Q: What surface of the target does the binder cover?

A: The target is the aromatic ring-opening dioxygenase LigA. The binder, a nanobody, covers a patch made mostly of helices and loops, where hydrophobic side chains and a proline-rich tail lie among acidic residues. All structures and outcomes here are computed predictions, untested by experiment.

Q: The target sequence is: MTVRAGEPFDLARSAAEVAALLTAPLPAAGPAVAEGDPDSGEWRATTGEGFRAVPLWESDDDGDDDPDEAEEAAEARLDALVAELDTRWGPHHRVAVHVALLLKEEGTPVPALFDALLAEDCYGDLSVWGPLPGPGDRWVGVSVGRSDGDAPLVMAAVVSDRPILAPPPPAWL

The starting nanobody, numbered sequentially and not by an antibody scheme, is: QLQLVESGGGLVQAGGSMRLSCAASRNVRYFILGWHRQAPGKQRELVAKIFEEYSNYADSVKGRFTISRDNTKNTVYLQMNSLKVEDTAVYYCAAYDVITKEEYWGQGTQVTVSS

Backbone model:
Amino acid sequence: MTVRAGEPFDLARSAAEVAALLTAPLPAAGPAVAEGDPDSGEWRATTGEGFRAVPLWESDDDGDDDPDEAEEAAEARLDALVAELDTRWGPHHRVAVHVALLLKEEGTPVPALFDALLAEDCYGDLSVWGPLPGPGDRWVGVSVGRSDGDAPLVMAAVVSDRPILAPPPPAWL
Amino acid sequence: QLQLVESGGGLVQAGGSMRLSCAASRNVRYFILGWHRQAPGKQRELVAKIFEEYSNYADSVKGRFTISRDNTKNTVYLQMNSLKVEDTAVYYCAAYDVITKEEYWGQGTQVTVSS
């Protein structure tokens, strides 16, 4: 559950929030810190060395909807956001976040940005733009996903002061 | 739920080629997809698997078999070339959801390679 629960999807606001990340202050060092309501566990943001991740939107907790239709609707909303950002920043490229899940299962360390996304069940592929102008070069990405059919879908945004690159898959793959 | 339906099996002469298809009932973008086979009297064995752009093969089929996927059709393929009598088996499509850790299996398709 994120601080976006109960809010409708808003394309213009989501695009503006992604754009605002380009100038967000990013720590030069230190551990990743998740911010949220400590009593409810609502996720607000995760900030770490050279990166920040935030929720843009969360699906309604409507248990009557077909899980596949909910995923389709969420992906259509992400596609609209991606299309808008493509007009601003040129074509994106995709980064497979869920590769990091396989690496963590075998005990292989993953970059902290991926660890932060996985901690919030944000397993969906990132659509990434960069380098973009900011305080130095910046890379931004957006995704949508969930842990299972009973969990809400979460659309997330990330910013990094370094390229966002998928790690190589596990050797056993 | 996810359903997997194999097709393309049948009878082929040794040295021949065959392509197996497996259609998934919904989006499998985040899945490890694969083919397994079971010959009479043997345990089921992995033949090939694909995850994103990465693929892996059993040593016995390397260079002869190719796994591929078409995400627009939610379909995974196994192109089998230079077939041997030893390739005779029931071939099963498998999907592993890396997020939920659930496994799904098709009902299998018979491949018979005659000498």
């Amino acid at each position: 559950m994120t601080v976006r629960a109960g809010e409708p999807f808003d394309l213009a606001r989501s695009a503006a929030e992604v754009a605002a990340l380009l100038t967000a202050p990013l720590p030069a060092a230190g551990p990743a810190v998740a911010e949220g309501d400590p009593d409810s566990g609502e996720w607000r943001a995760t900030t770490g060395e050279g990166f920040r991740a935030v929720p843009l939107w969360e699906s309604d907790d409507d248990g009557d909807d077909d899980p596949d239709e909910a995923e389709e609707a969420a992906e259509a909303r992400l596609d609209a956001l991606v299309a808008e950002l493509d007009t601003r920043w040129g074509p994106h490229h995709r980064v497979a976040v869920h590769v990091a899940l396989l690496l963590k299962e075998e005990g292989t360390p993953v970059p902290a940005l991926f660890d932060a996304l996985l901690a919030e069940d944000c397993y969906g592929d990132l659509s990434v733009w960069g380098p973009l102008p900011g305080p130095g070069d910046r890379w931004v990405g957006v995704s949508v996903g969930r842990s299972d059919g009973d969990a809400p879908l979460v659309m997330a945004a990330v910013v990094s002061d370094r390229p966002i690159l998928a790690p190589p898959p596990p050797a056993w793959l | 739920q996810l359903q997997l339906v194999e097709s393309g099996g049948g009878l082929v002469q040794a040295g021949g080629s065959m392509r197996l298809s497996c259609a998934a009932s919904r989006n499998v973008r985040y899945f490890i997809l694969g083919w397994h086979r079971q010959a009479p009297g043997k345990q089921r064995e992995l033949v090939a698997k694909i995850f994103e752009e990465y693929s892996n093969y059993a040593d016995s089929v390397k260079g002869r078999f190719t796994i591929s996927r078409d995400n627009t059709k939610n379909t995974v393929y196994l192109q089998m070339n230079s077939l041997k009598v030893e390739d005779t088996a029931v071939y099963y499509c498998a999907a592993y959801d890396v997020i939920t850790k659930e496994e799904y299996w098709g009902q299998g398709t018979q491949v018979t390679v005659s000498s």

What happens with tryptophan in place of its Lys49, phenylalanine in place of Ile99 and tyrosine in place of Lys101?

A: The design ranks far lower. Originally, Lys49 in CDR2 hydrogen-bonds to the target's Trp172 backbone, while in CDR3 Ile99 rests on target Tyr123 and Ser147, and Lys101 forms a salt bridge with target Glu105. No reliable pose emerges, and the blame cannot be assigned to one replacement.

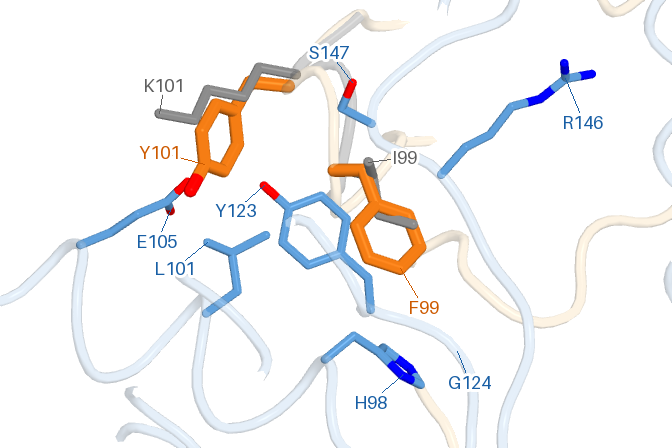
Phe99 and Tyr101 (orange) overlie the old side chains (gray) in the earlier pose, near target Glu105, Tyr123 and Ser147 (blue). In every panel, a dashed line is a polar contact in that particular model; the text follows the consensus of the predictions, so the two can differ.

Q: What about arginine in place of Phe51?

A: It ranks far worse. Phe51, in CDR2, lies against the target's His98, Val99, Leu102 and Leu173. With arginine the binder cannot be placed with confidence, plausibly because this largely hydrophobic patch accommodates a charge poorly.

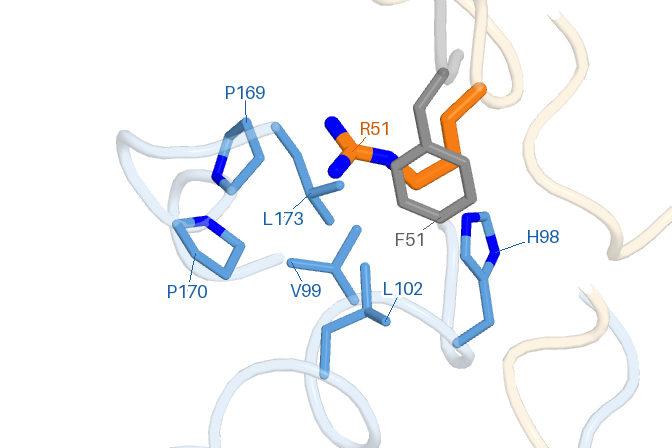
Arginine replaces Phe51 near target His98, Val99, Leu102 and Leu173.

Q: And isoleucine in place of both Arg29 and Phe51, with leucine in place of Ile99?

A: This is predicted to diminish binding greatly. It removes the charge that pairs Arg29, in CDR1, with target Glu75, and reshapes two hydrophobic side chains. The resulting pose is too uncertain to show which change matters.

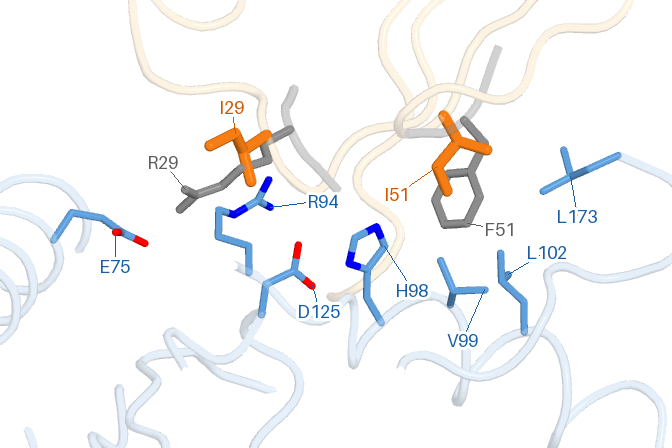
Isoleucines replace Arg29 and Phe51, shown with target Glu75, His98 and Leu173.

Q: How about methionine in place of Arg26, tyrosine in place of Asn27 and valine in place of Tyr30?

A: This CDR1 design ranks much lower. In the starting design, still the incumbent, Arg26 pairs with target Asp68, Asn27 grazes target Glu75, and Tyr30 leans on target His98 and Gly124. Losing the charge or the ring may hurt, but there is no dependable new pose to inspect.

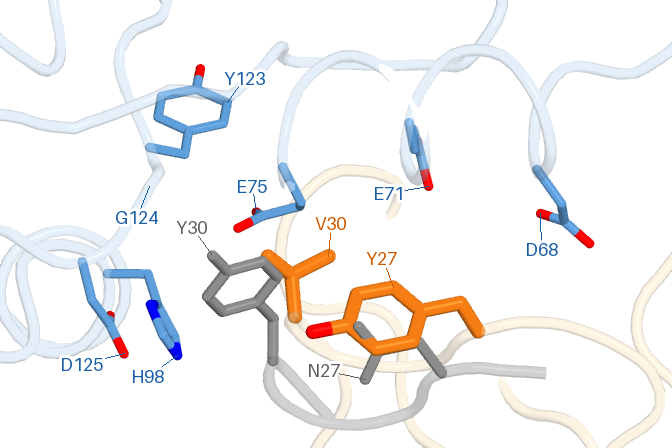
Valine replaces Tyr30 and tyrosine replaces Asn27, near target Glu75, His98 and Gly124.

Q: What comes of histidine in place of Phe31, tryptophan in place of Tyr54 and glycine in place of Glu102?

A: The modelled interface improves, and all three enter the new incumbent. Tyr54 in CDR2 meets target Pro169, whereas the larger tryptophan also reaches target Val99. Binder positions 31 and 102 make no lasting contact before or after. The added hydrophobic contact may help, though its effect is not isolated.

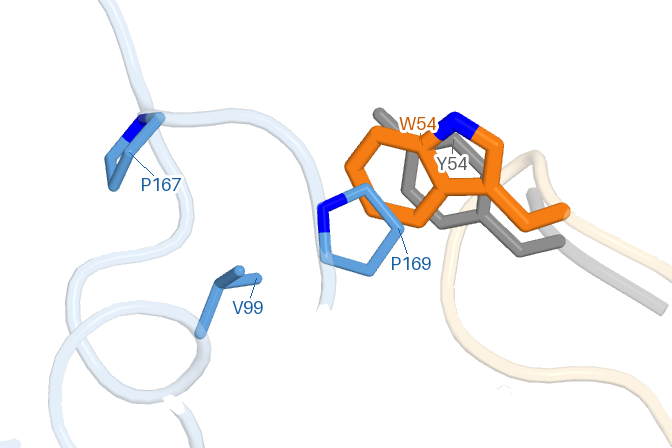
Tryptophan replaces Tyr54 beside target Val99, Pro167 and Pro169.

Q: What does asparagine in place of Arg26 do?

A: The design ranks about the same, so arginine stays. A hydrogen bond to target Asp68 takes over from the salt bridge, suggesting that a neutral polar partner suffices.

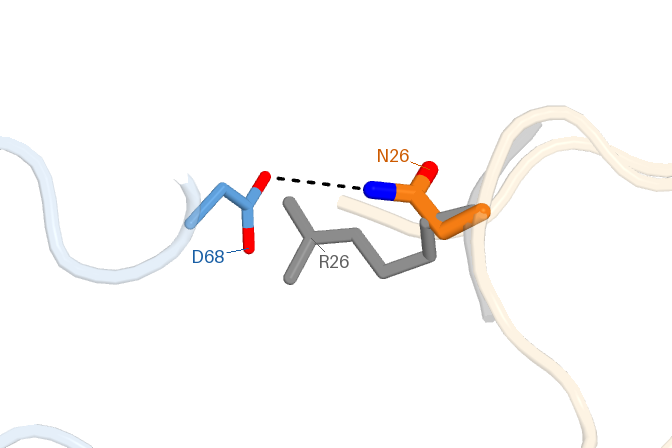
Asparagine replaces Arg26 next to target Asp68.

Q: And arginine in place of Lys101?

A: The ranking is essentially unchanged, and lysine is kept. Arginine preserves the salt bridge to target Glu105 and lies against that residue too, so either positive side chain seems to serve.

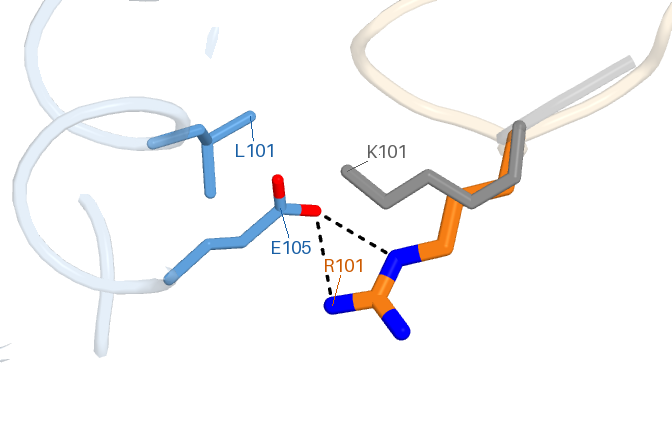
Arginine replaces Lys101 near target Leu101 and Glu105.

Q: How does proline in place of Val98 fare?

A: It ranks worse. Both residues touch target Leu102 from CDR3, but Tyr30 loses a hydrogen bond to the target's Asp125 backbone and Ile99 leaves target Ser147. Proline's rigidity may shift the loops at a cost that new contacts with target Arg146 do not repay.

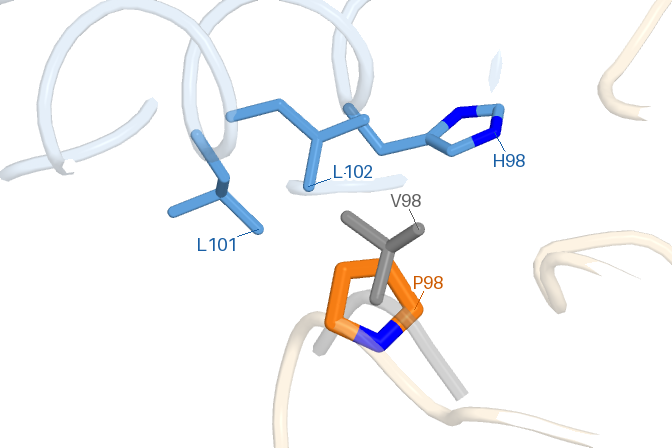
Proline replaces Val98 beside target His98, Leu101 and Leu102.

Q: What about glycine in place of Lys101?

A: That is predicted to diminish binding. The salt bridge to target Glu105 disappears, and glycine offers no stable contact instead. Since arginine is tolerated, the positive charge is probably what counts.

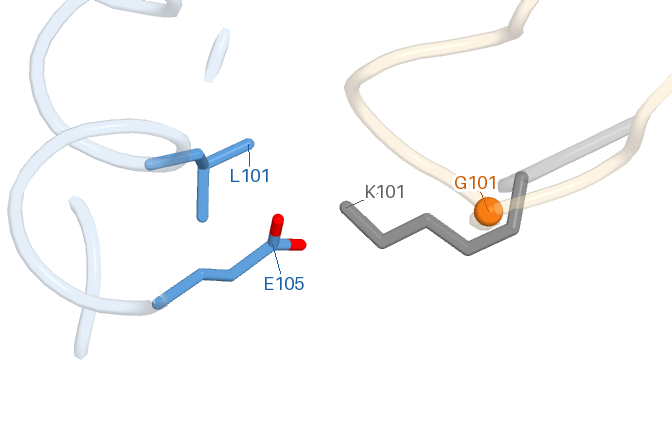
Glycine replaces Lys101 near target Leu101 and Glu105.

Q: And leucine in place of Phe51?

A: The design ranks far higher and becomes the incumbent. Of the target's His98, Val99, Leu102 and Leu173, leucine retains only Leu173 in this model. Elsewhere, Arg29 regains its salt bridge to target Glu75 and moves away from the like-charged target Arg94, while Val98 recovers target His98. A smaller side chain may let the binder settle better, though leucine's own contacts do not explain the gain.

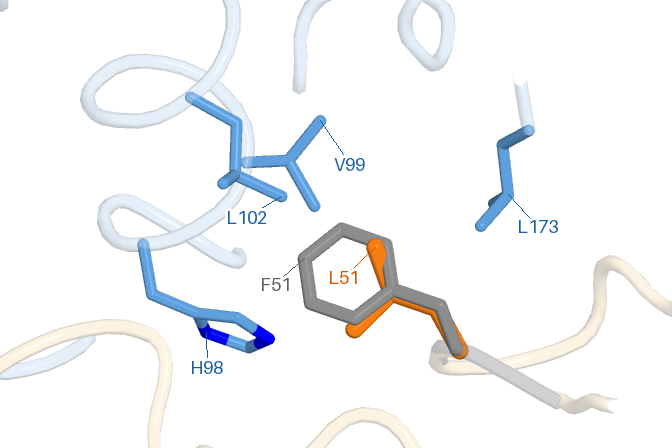
Leucine replaces Phe51 among target His98, Val99, Leu102 and Leu173.

Q: What follows from alanine in place of Leu51?

A: The modelled interface deteriorates sharply. Alanine still touches target Leu173, so the contacts say little. A lone methyl group probably fills too little of this hydrophobic space.

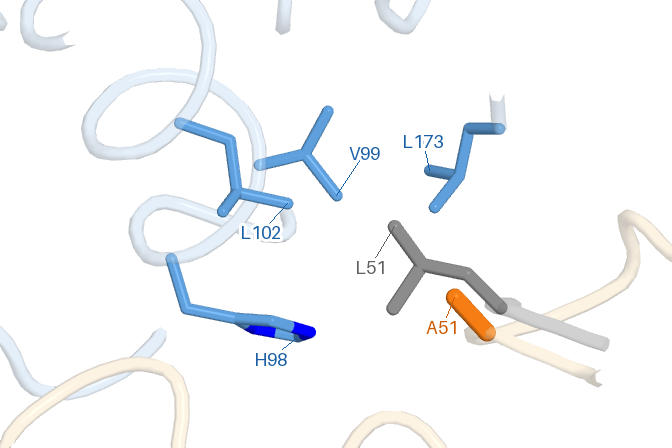
Alanine replaces Leu51 among target His98, Val99, Leu102 and Leu173.

Q: How about proline in place of Trp54?

A: It ranks lower. Tryptophan rests on target Pro169, while proline has no consistent partner. Lys49 also loses target Leu173, and Glu52 no longer lies against target His98. The missing ring, a constrained CDR2 backbone or both could be responsible.

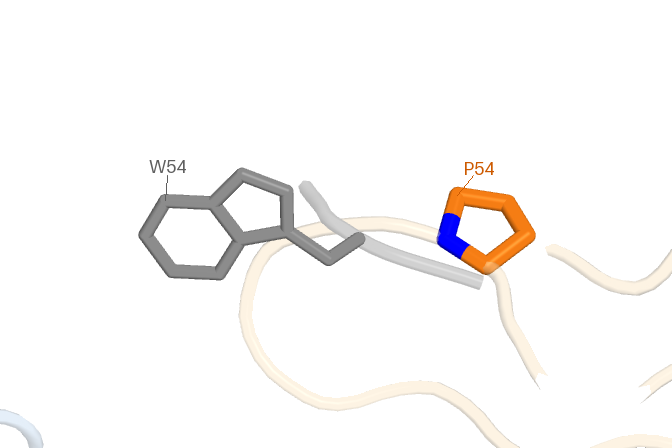
Proline replaces Trp54, with the old binder laid onto the new pose.

Q: What about phenylalanine in place of His31, as at the start?

A: This ranks better and is carried forward. Neither residue holds a contact with the target, but Leu51 now reaches target Leu102. The effect is presumably indirect, perhaps through the way phenylalanine supports CDR1.

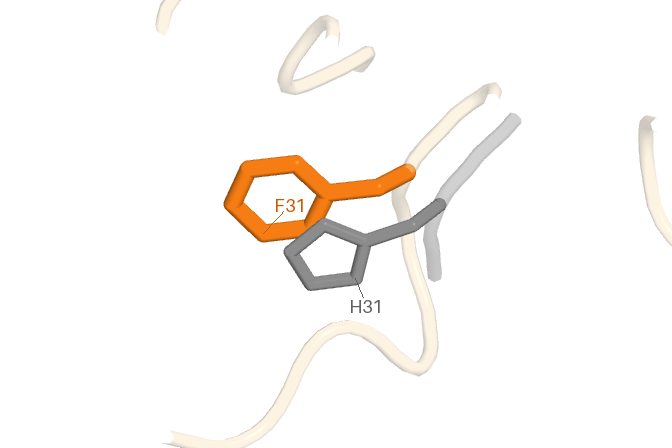
Phenylalanine replaces His31, with no target residue close enough to draw.

Q: And phenylalanine in place of Leu51, tyrosine in place of Trp54 and threonine in place of Ser55?

A: The design ranks far worse. In the incumbent, Leu51 touches target Val99, Leu102, Pro170 and Leu173, and phenylalanine trades Pro170 for target His98. Trp54 spans target Val99, Pro168, Pro169 and Leu173, of which tyrosine keeps only Pro169. Position 55 has no regular partner either way. Together, the replacements appear to loosen the hold on the target's tail.

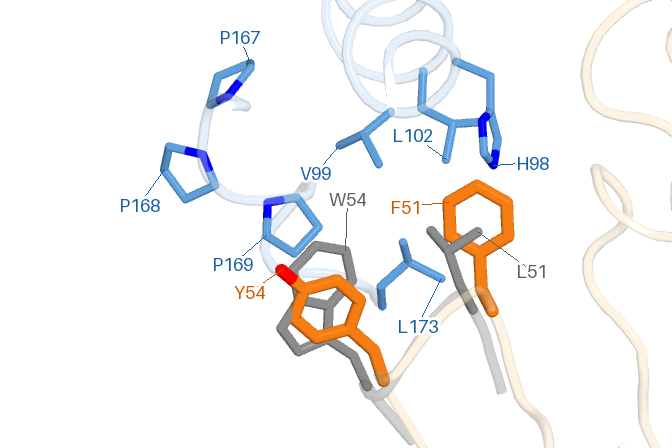
Phenylalanine replaces Leu51 and tyrosine replaces Trp54, near target Val99, Pro168, Pro169 and Leu173.

Q: What does tryptophan in place of Ile99 do?

A: The modelled interface deteriorates. Tryptophan keeps target Tyr123 and gains target Leu101, but gives up target Ser147. Binder Arg26 also ends up near target Arg146, so the bulkier residue may nudge the binder into a less favorable position.

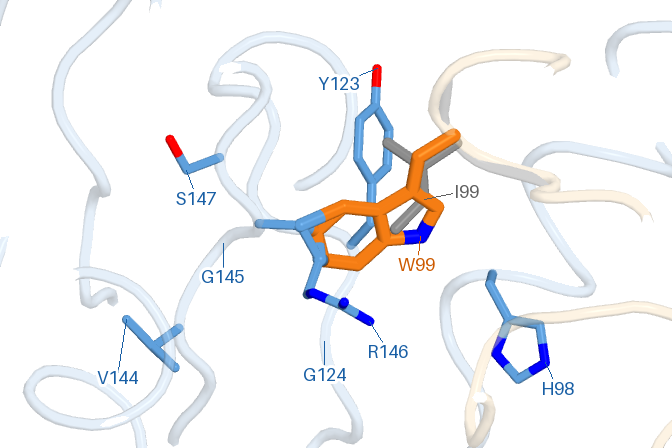
Tryptophan replaces Ile99 near target Tyr123, Arg146 and Ser147.

Q: How does phenylalanine in place of Leu51 fare on its own?

A: It ranks far lower. The ring again exchanges target Pro170 for target His98, and Trp54 loses target Pro168 and Leu173, while Asn56 stops resting on that leucine. This replacement alone is enough for a large drop, possibly because the ring keeps its CDR2 neighbors off the tail.

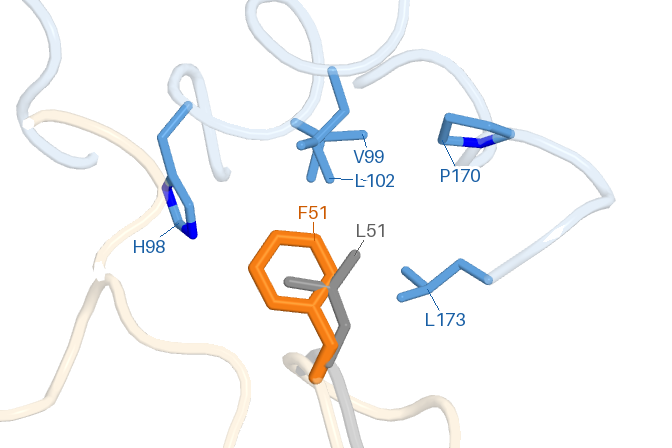
Phenylalanine replaces Leu51 beside target His98, Leu102, Pro170 and Leu173.

Q: What about histidine in place of both Tyr30 and Thr100, with tyrosine in place of Val98?

A: The combination is predicted to diminish binding substantially. His30 keeps target His98 but loses tyrosine's contacts with target Gly124 and Asp125, including the backbone hydrogen bond. Tyr98 adds hydrogen bonds to target His98 and contact with target Leu101, and His100 settles against target Ser147 and Asp148, which threonine only brushes. Meanwhile Leu51 loses target Leu102 and Ile99 loses target Ser147. The losses seem to outweigh the gains, though no single replacement can be blamed.

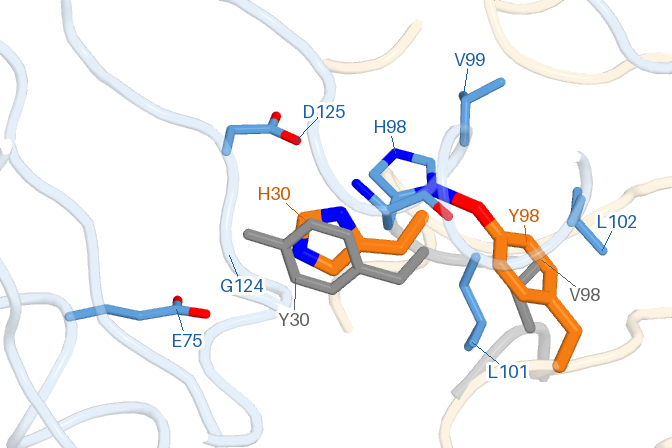
Tyrosine replaces Val98 and histidine replaces Tyr30, near target His98, Leu102, Gly124 and Asp125.

Q: Which design ranks highest overall?

A: The one with leucine in place of Phe51, tryptophan in place of Tyr54 and glycine in place of Glu102, with Phe31 restored. It ranks far better than the start, and its interface is predicted with confidence. Its sequence is: QLQLVESGGGLVQAGGSMRLSCAASRNVRYFILGWHRQAPGKQRELVAKILEEWSNYADSVKGRFTISRDNTKNTVYLQMNSLKVEDTAVYYCAAYDVITKGEYWGQGTQVTVSS

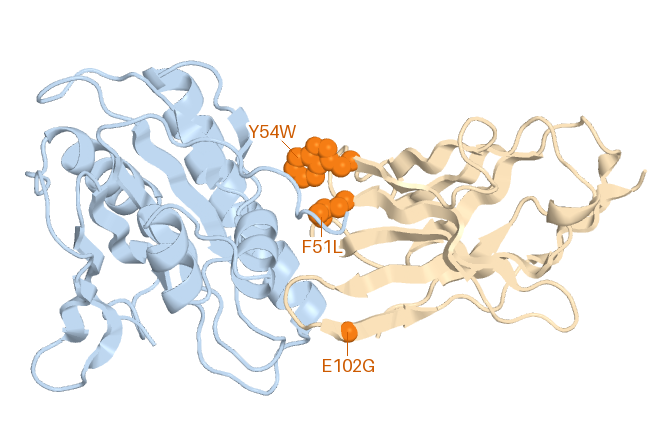
The whole complex shows the target in pale blue and the binder in pale orange, with side chains that differ from the start as orange spheres.

Q: So what does this target want from a binder?

A: The predictions favor a well-fitted hydrophobic center in CDR2. Leucine at 51 sits among target Val99, Leu102, Pro170 and Leu173, and tryptophan at 54 spreads over the proline-rich tail. Around them, the best design keeps Tyr30 against target His98, Gly124 and Asp125, Val98 against target His98 and Leu102, and Ile99 against target Tyr123 and Ser147. The predictions also favor a positive charge at 101 for target Glu105, arginine or asparagine at 26 for target Asp68, and phenylalanine over histidine at 31.

They disfavor phenylalanine, alanine or arginine at 51, proline at 54 or 98, tryptophan at 99 and glycine at 101. On this surface, how a side chain fits with its neighbors seems to matter more than how many residues it touches.